# Nanobody design against a bacterial molybdopterin oxidoreductase

This site on a bacterial molybdopterin oxidoreductase poses a mixed chemical problem. A helical stretch of mostly small or nonpolar residues lies beside a glycine-rich loop with exposed backbone, and both positive and negative charges are close by. A binder has to cover the nonpolar surface while satisfying the polar groups it buries.

All structures and binding effects here are computed by a predictive model, not measured.

Target sequence, possibly a single domain of the protein: MPDIQELVCIVCPLGCRMTVSGFSGDAASIAVEGNGCARGADYAVREATAPTRTVPSTVGIRGAALPRLPVKTARPVPKGAIMACMRVIRGVSVDAPVAMGAVIVEDLAGTGVQLVATRSMLAAE

Starting nanobody (VHH): QVQLVESGGGLVQAEGSLRLSCLVSGDTIDIYTLGWYRQAPGKQREFVARIRAFAGIEYADSVRGRFTISKDNSKKTLYLQMGSLQPEDTAVYYCRLDIYRAYWGQGTQVTVSS

The predicted pose of the binder on its target:
Amino acid sequence: MPDIQELVCIVCPLGCRMTVSGFSGDAASIAVEGNGCARGADYAVREATAPTRTVPSTVGIRGAALPRLPVKTARPVPKGAIMACMRVIRGVSVDAPVAMGAVIVEDLAGTGVQLVATRSMLAAE
Amino acid sequence: QVQLVESGGGLVQAEGSLRLSCLVSGDTIDIYTLGWYRQAPGKQREFVARIRAFAGIEYADSVRGRFTISKDNSKKTLYLQMGSLQPEDTAVYYCRLDIYRAYWGQGTQVTVSS
Repeated sequence: MPDIQELVCIVCPLGCRMTVSGFSGDAASIAVEGNGCARGADYAVREATAPTRTVPSTVGIRGAALPRLPVKTARPVPKGAIMACMRVIRGVSVDAPVAMGAVIVEDLAGTGVQLVATRSMLAAE
Repeated sequence: QVQLVESGGGLVQAEGSLRLSCLVSGDTIDIYTLGWYRQAPGKQREFVARIRAFAGIEYADSVRGRFTISKDNSKKTLYLQMGSLQPEDTAVYYCRLDIYRAYWGQGTQVTVSS
């Protein structure tokens, strides 16, 4: 059965009711019907195919007063990559000290996005 | 333990072709970035091509249209098909895998004679 998603365009005041189909995993295969303009079709494809999320988390840290270092993805990652991101993050441990903004992972889980520290943590003792 | 082993390098005449392979052991290759880099004598290591699991394929301008990167997830192998080789492509070619840090192979020599 084909995947069909209904959307209302928010690009302009017309509020075109659209149907988006062809979710076989390739954006070029996506069909949009009911759009009143090209921008509405582009919006429907983006909303249906490419949701993104910033992923806040923590990683292990050795030699600091606290055992976890807060981190986040430097940019939003594809929603479909979140589980892979979390798998990598769970395996990360670093040594204190760490400066705020330090790159913890350069290319997280095949996304091309850095994982960065959101707090400085000094070495203990 | 993650290890990367390159093969397929050698000596080839200008305009020739070579296919490099990189066998990865110790982890999957499905969900990471893998790539090829090269280093000519006296120069810094430079990017050649990469596959990002969630962001697609990228080539350096100097190789676009001549080189093709690919992988086989089930064989845990990354490939670089190099065509229309020129003396300027002479370098040690390195395989790279990004997990929480970069892992590198030992490199394979490619020499293109004029």

Numbering is sequential along each chain, not an antibody scheme. At the start, the binder's CDR1 forms a salt bridge from D27 to target R87, rests I31 against target A84 and R87, and hydrogen-bonds through T33 to target D107. In CDR2, R52 pairs with the same aspartate, while the backbones of A53 and F54 bond to that of target G110. Each design mutates the binder and is compared with the incumbent, the best design so far.

## 1. I31S + F54W

With I31S + F54W, predicted affinity increases, and this design becomes the incumbent. S31 gives up the isoleucine's packing but gains a backbone hydrogen bond to target G110. W54 keeps its own G110 bond and trades target A84 for P78 and G80. Elsewhere, binder Y100 settles against target V88 and G91, and the D27 salt bridge disappears. This comparison alone cannot credit either mutation.

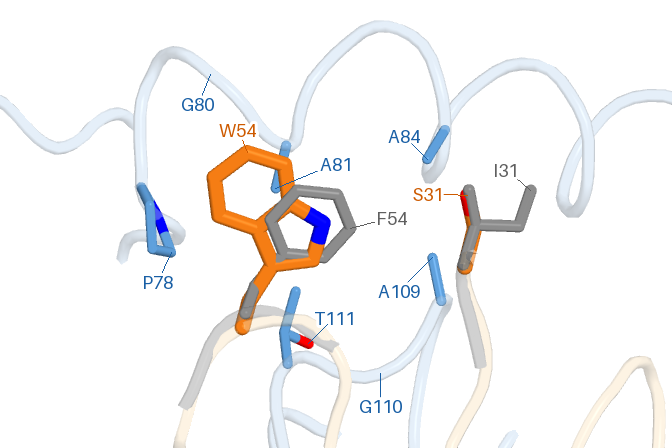
I31S + F54W near target P78, A81, A84 and G110, with old side chains gray, new ones orange and target residues blue. The close-ups each come from a single predicted structure, whose polar contacts are dashed; the text follows the consensus of the predictions, so the two can differ.

## 2. S31Y

S31Y has a strongly negative predicted effect. The serine's backbone bonds to target G110, whereas the tyrosine variant cannot be placed reliably. A large ring may not fit so close to the target.

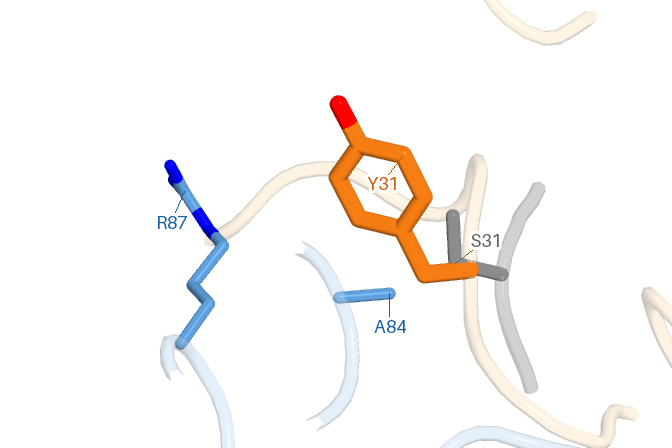
S31Y beside target A84 and R87.

## 3. W54M

W54M makes the modelled interaction much weaker. Tryptophan spans target P78, G80, A81, G110 and T111, and with methionine the binding geometry becomes uncertain. Nonpolar character alone is apparently not enough here.

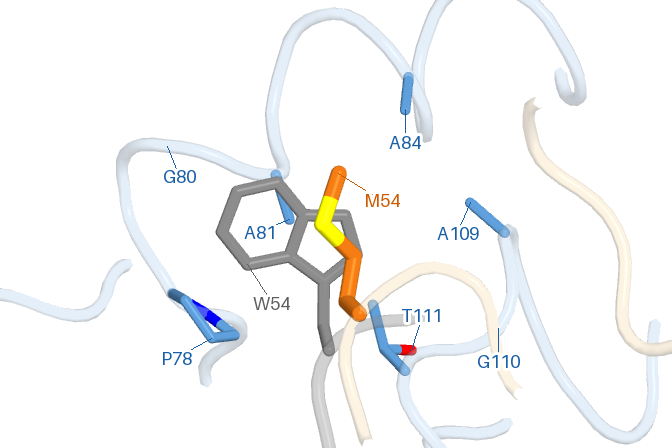
W54M with target P78, A81, G110 and T111.

## 4. I99D

Predicted affinity decreases sharply with I99D in CDR3. The isoleucine only grazes target V88 and V105, yet replacing it leaves no dependable model of the complex. A carboxylate is probably costly beside these valines, and could add repulsion near binder D98 and target D107.

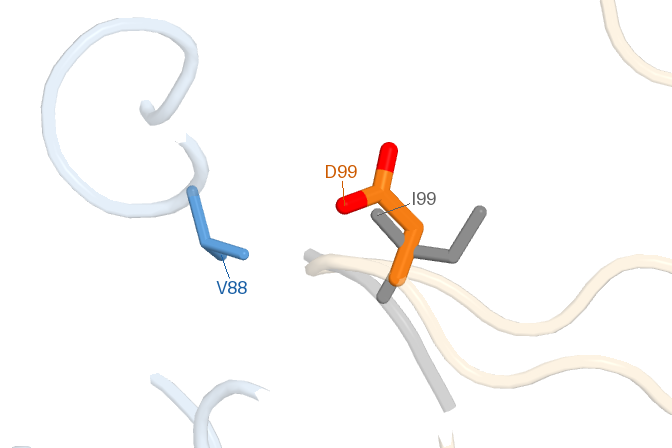
I99D near target V88.

## 5. Y32F

Y32F in CDR1 weakens the modelled interaction greatly. Tyrosine lightly brushes target V88, A109 and G110, while phenylalanine sits against V88 alone. The hydroxyl may suit the polar loop edge, but the contacts do not explain so large a loss.

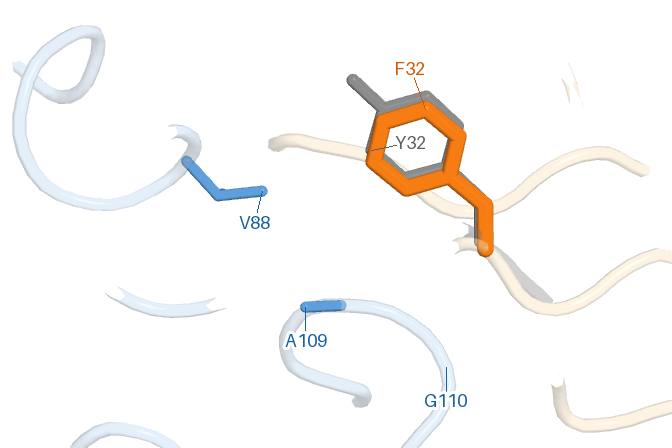
Y32F with target V88, A109 and G110.

## 6. S31I

For S31I, the predicted effect is strongly negative. Restoring isoleucine while keeping W54 leaves no trustworthy bound arrangement, so the gain in design 1 depends on the serine. Together with S31Y, this suggests that bulk at position 31 hinders the approach to the target.

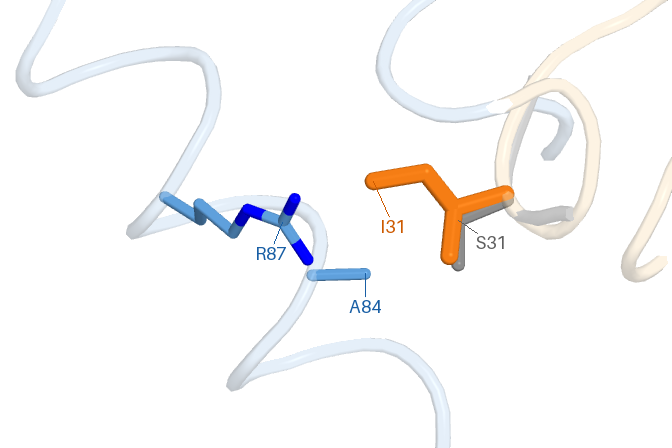
S31I beside target A84 and R87.

## 7. W54Q

W54Q leaves predicted affinity about the same, and the incumbent keeps W54. Glutamine loses target P78 and G80 but retains A81, T111 and the packing and backbone bond at G110. The tryptophan's extra reach therefore seems dispensable. Why glutamine is tolerated when the similarly sized methionine is not remains unexplained.

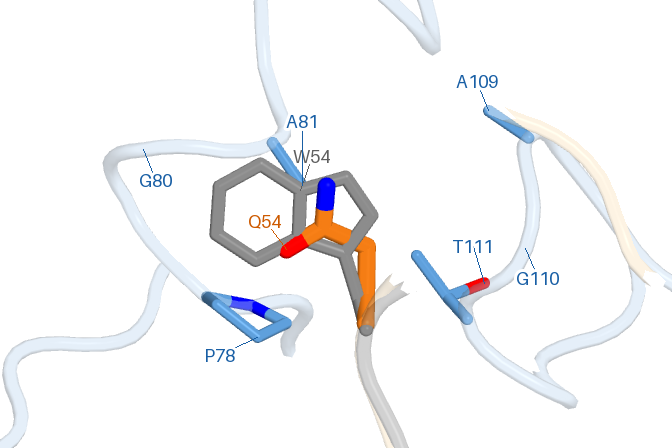
W54Q with target P78, A81, G110 and T111.

## 8. T33H

The modelled interaction gets far weaker with T33H. Threonine nestles against target D107 and hydrogen-bonds to it, while the histidine variant finds no convincing placement. An imidazole can also donate a hydrogen bond, but may be too large to do so here.

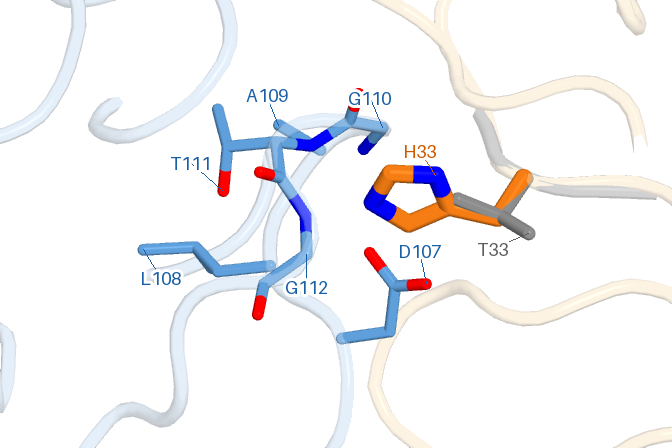
T33H laid onto the earlier design's pose, near target D107 and G110.

## 9. T33S

The predicted effect of T33S is roughly neutral, so T33 stays. Serine keeps the hydrogen bond to target D107, though the packing there and the backbone bond from binder S31 to target G110 are lost. The small hydroxyl appears to matter more than the methyl group.

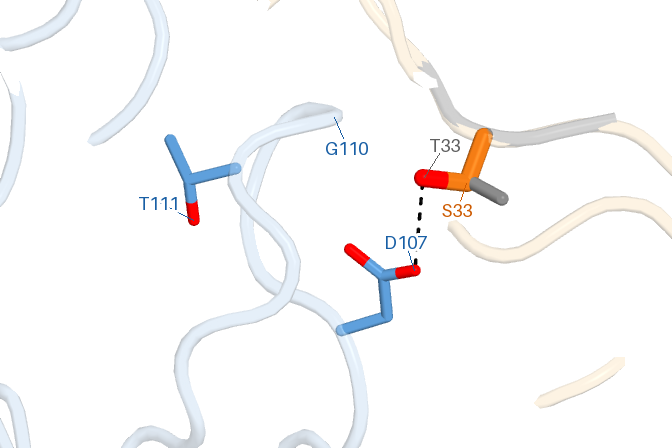
T33S with target D107, G110 and T111.

## 10. Y100L

Y100L in CDR3 brings a large decrease in predicted affinity. Tyrosine lies against target V88, G91 and V92, whereas leucine only skims these and V105. Looser packing may contribute, and leucine also removes this position's polar group.

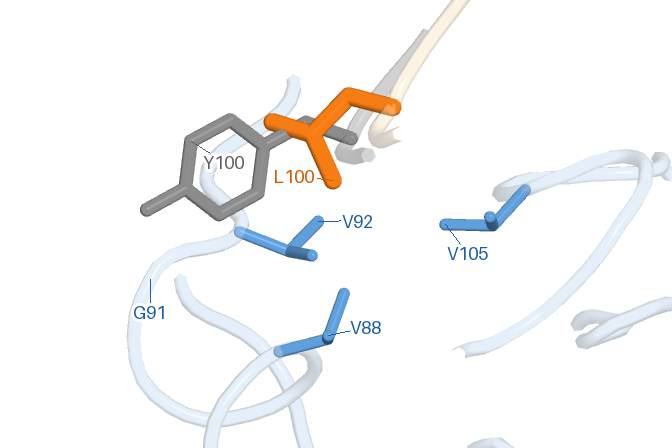
Y100L with target V88, G91, V92 and V105.

## 11. W54F

W54F strengthens the modelled interaction and becomes the incumbent. Phenylalanine leaves target P78 and regains A84, keeping G80, A81, T111 and the contacts with G110. The smaller ring plausibly fits better between helix and loop.

This design differs from the start only by I31S, which isolates that mutation as beneficial in the model. The S31 backbone bond to target G110 is absent here, so small size is the likelier reason.

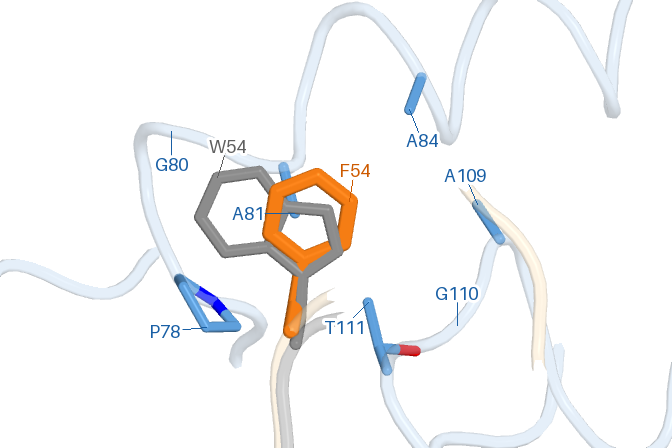
W54F with target P78, A81, A84 and G110.

## 12. R52T

R52T has a large negative predicted effect. Arginine forms a salt bridge with target D107 and lies against G112, and without it the model cannot settle on a complex. Threonine has neither the charge nor the reach. Arginine may also offset the repulsion between binder D98 and target D107.

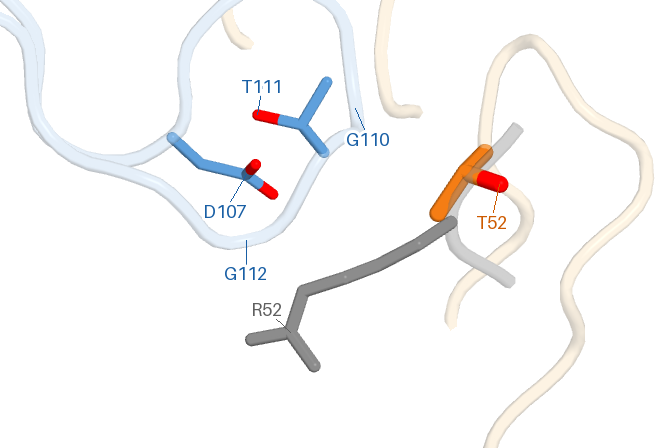
R52T with target D107, T111 and G112.

## 13. Y100Q

Predicted affinity increases with Y100Q, making it the incumbent. In the preceding incumbent, tyrosine's only firm contact is target V92; glutamine makes glancing contact with V88, V92, I104 and V105. These contacts do not explain the gain, since leucine's are similarly light. A polar tip may suit a partly exposed position, although leucine was tried alongside W54, so the comparison is imperfect.

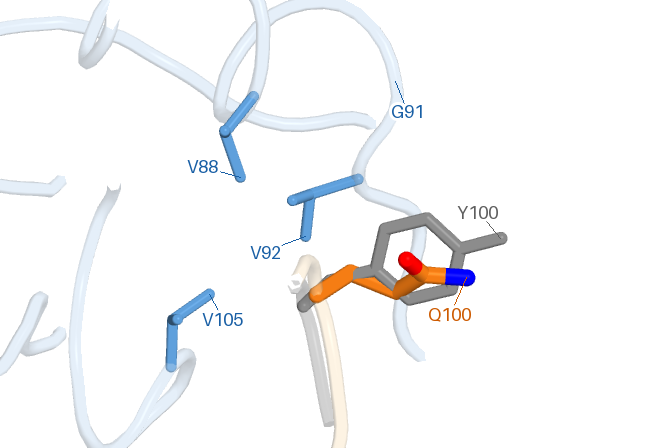
Y100Q with target V88, G91, V92 and V105.

## 14. R52L + F54G

R52L + F54G makes the modelled interaction much weaker, with no reliable bound structure. The pair removes both the charge facing target D107 and the ring covering target G80, A81 and A84. Either loss could be responsible, and R52T suggests that losing the arginine might suffice.

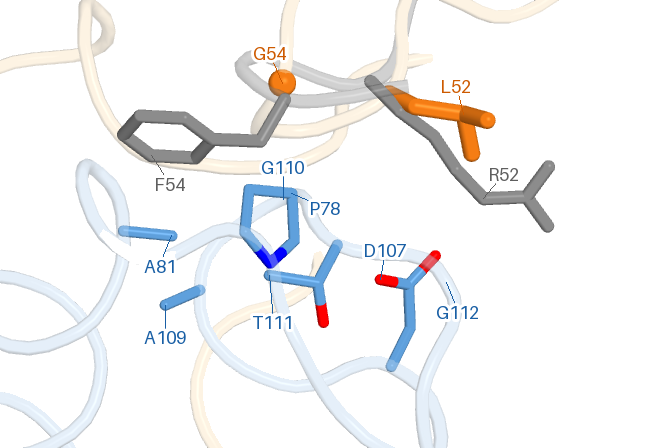
R52L + F54G laid onto the earlier design's pose, near target A81, D107 and G112.

## 15. A53G + F54Y

With A53G + F54Y, predicted affinity falls steeply and the binder's position becomes uncertain. Both original residues make backbone bonds to target G110. Glycine could loosen this turn, or the added hydroxyl could fit poorly, but the effects cannot be separated.

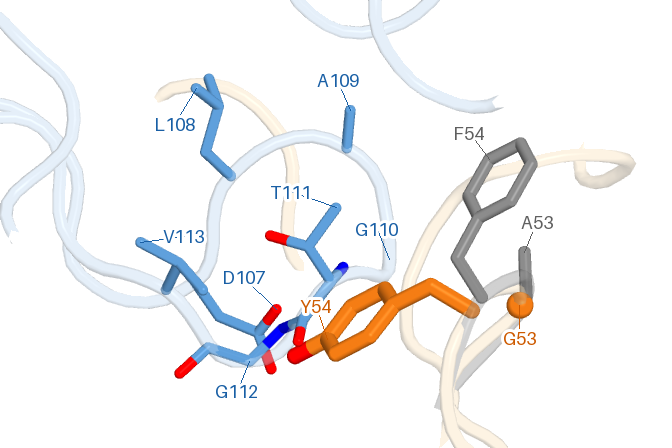
A53G + F54Y laid onto the earlier design's pose, near target A109, G110 and T111.

## 16. T33K

The predicted effect of T33K is strongly negative. Lysine could in principle replace threonine's hydrogen bond to target D107 with a salt bridge, yet no credible complex emerges. As with histidine, size is a likely obstacle, and binder R52 already supplies a positive charge there.

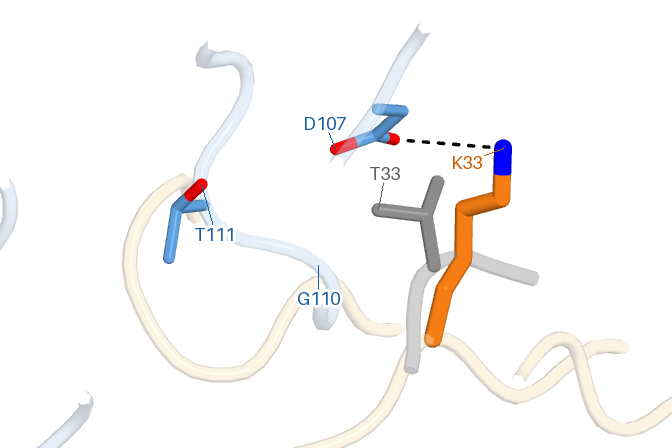
T33K with target D107, G110 and T111.

## The final design

The best design overall is design 13, which carries I31S + Y100Q relative to the start. Its predicted affinity is far higher, and its interface is modelled with confidence.

Final sequence: QVQLVESGGGLVQAEGSLRLSCLVSGDTIDSYTLGWYRQAPGKQREFVARIRAFAGIEYADSVRGRFTISKDNSKKTLYLQMGSLQPEDTAVYYCRLDIQRAYWGQGTQVTVSS

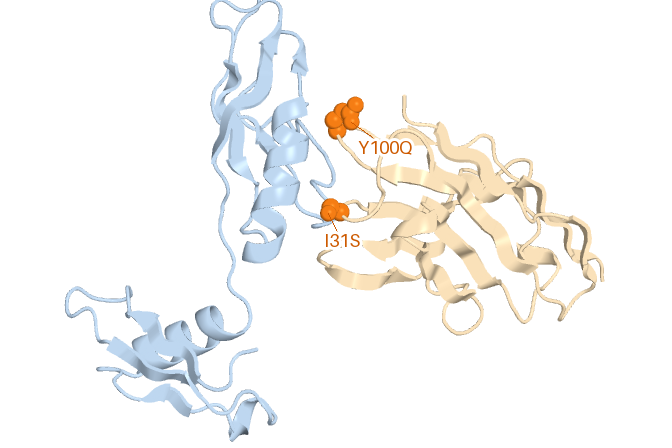
The final complex, with the target pale blue, the binder pale orange and side chains that differ from the start as orange spheres.

## What this target wants from a binder

The predictions favor a binder anchored on the target loop from D107 to G112. Target D107 is best met by arginine at binder position 52 and a small hydroxyl residue, threonine or serine, at 33. The backbones of binder A53 and F54 bond to target G110, and phenylalanine is the best side chain tried at 54, covering target G80, A81 and A84.

Around this core, the models prefer a small serine at 31, tyrosine at 32 against target V88, nonpolar isoleucine at 99 and polar glutamine at 100. They disfavor bulk at 31 or 33, loss of R52 or the Y32 hydroxyl, methionine at 54, aspartate at 99 and leucine at 100.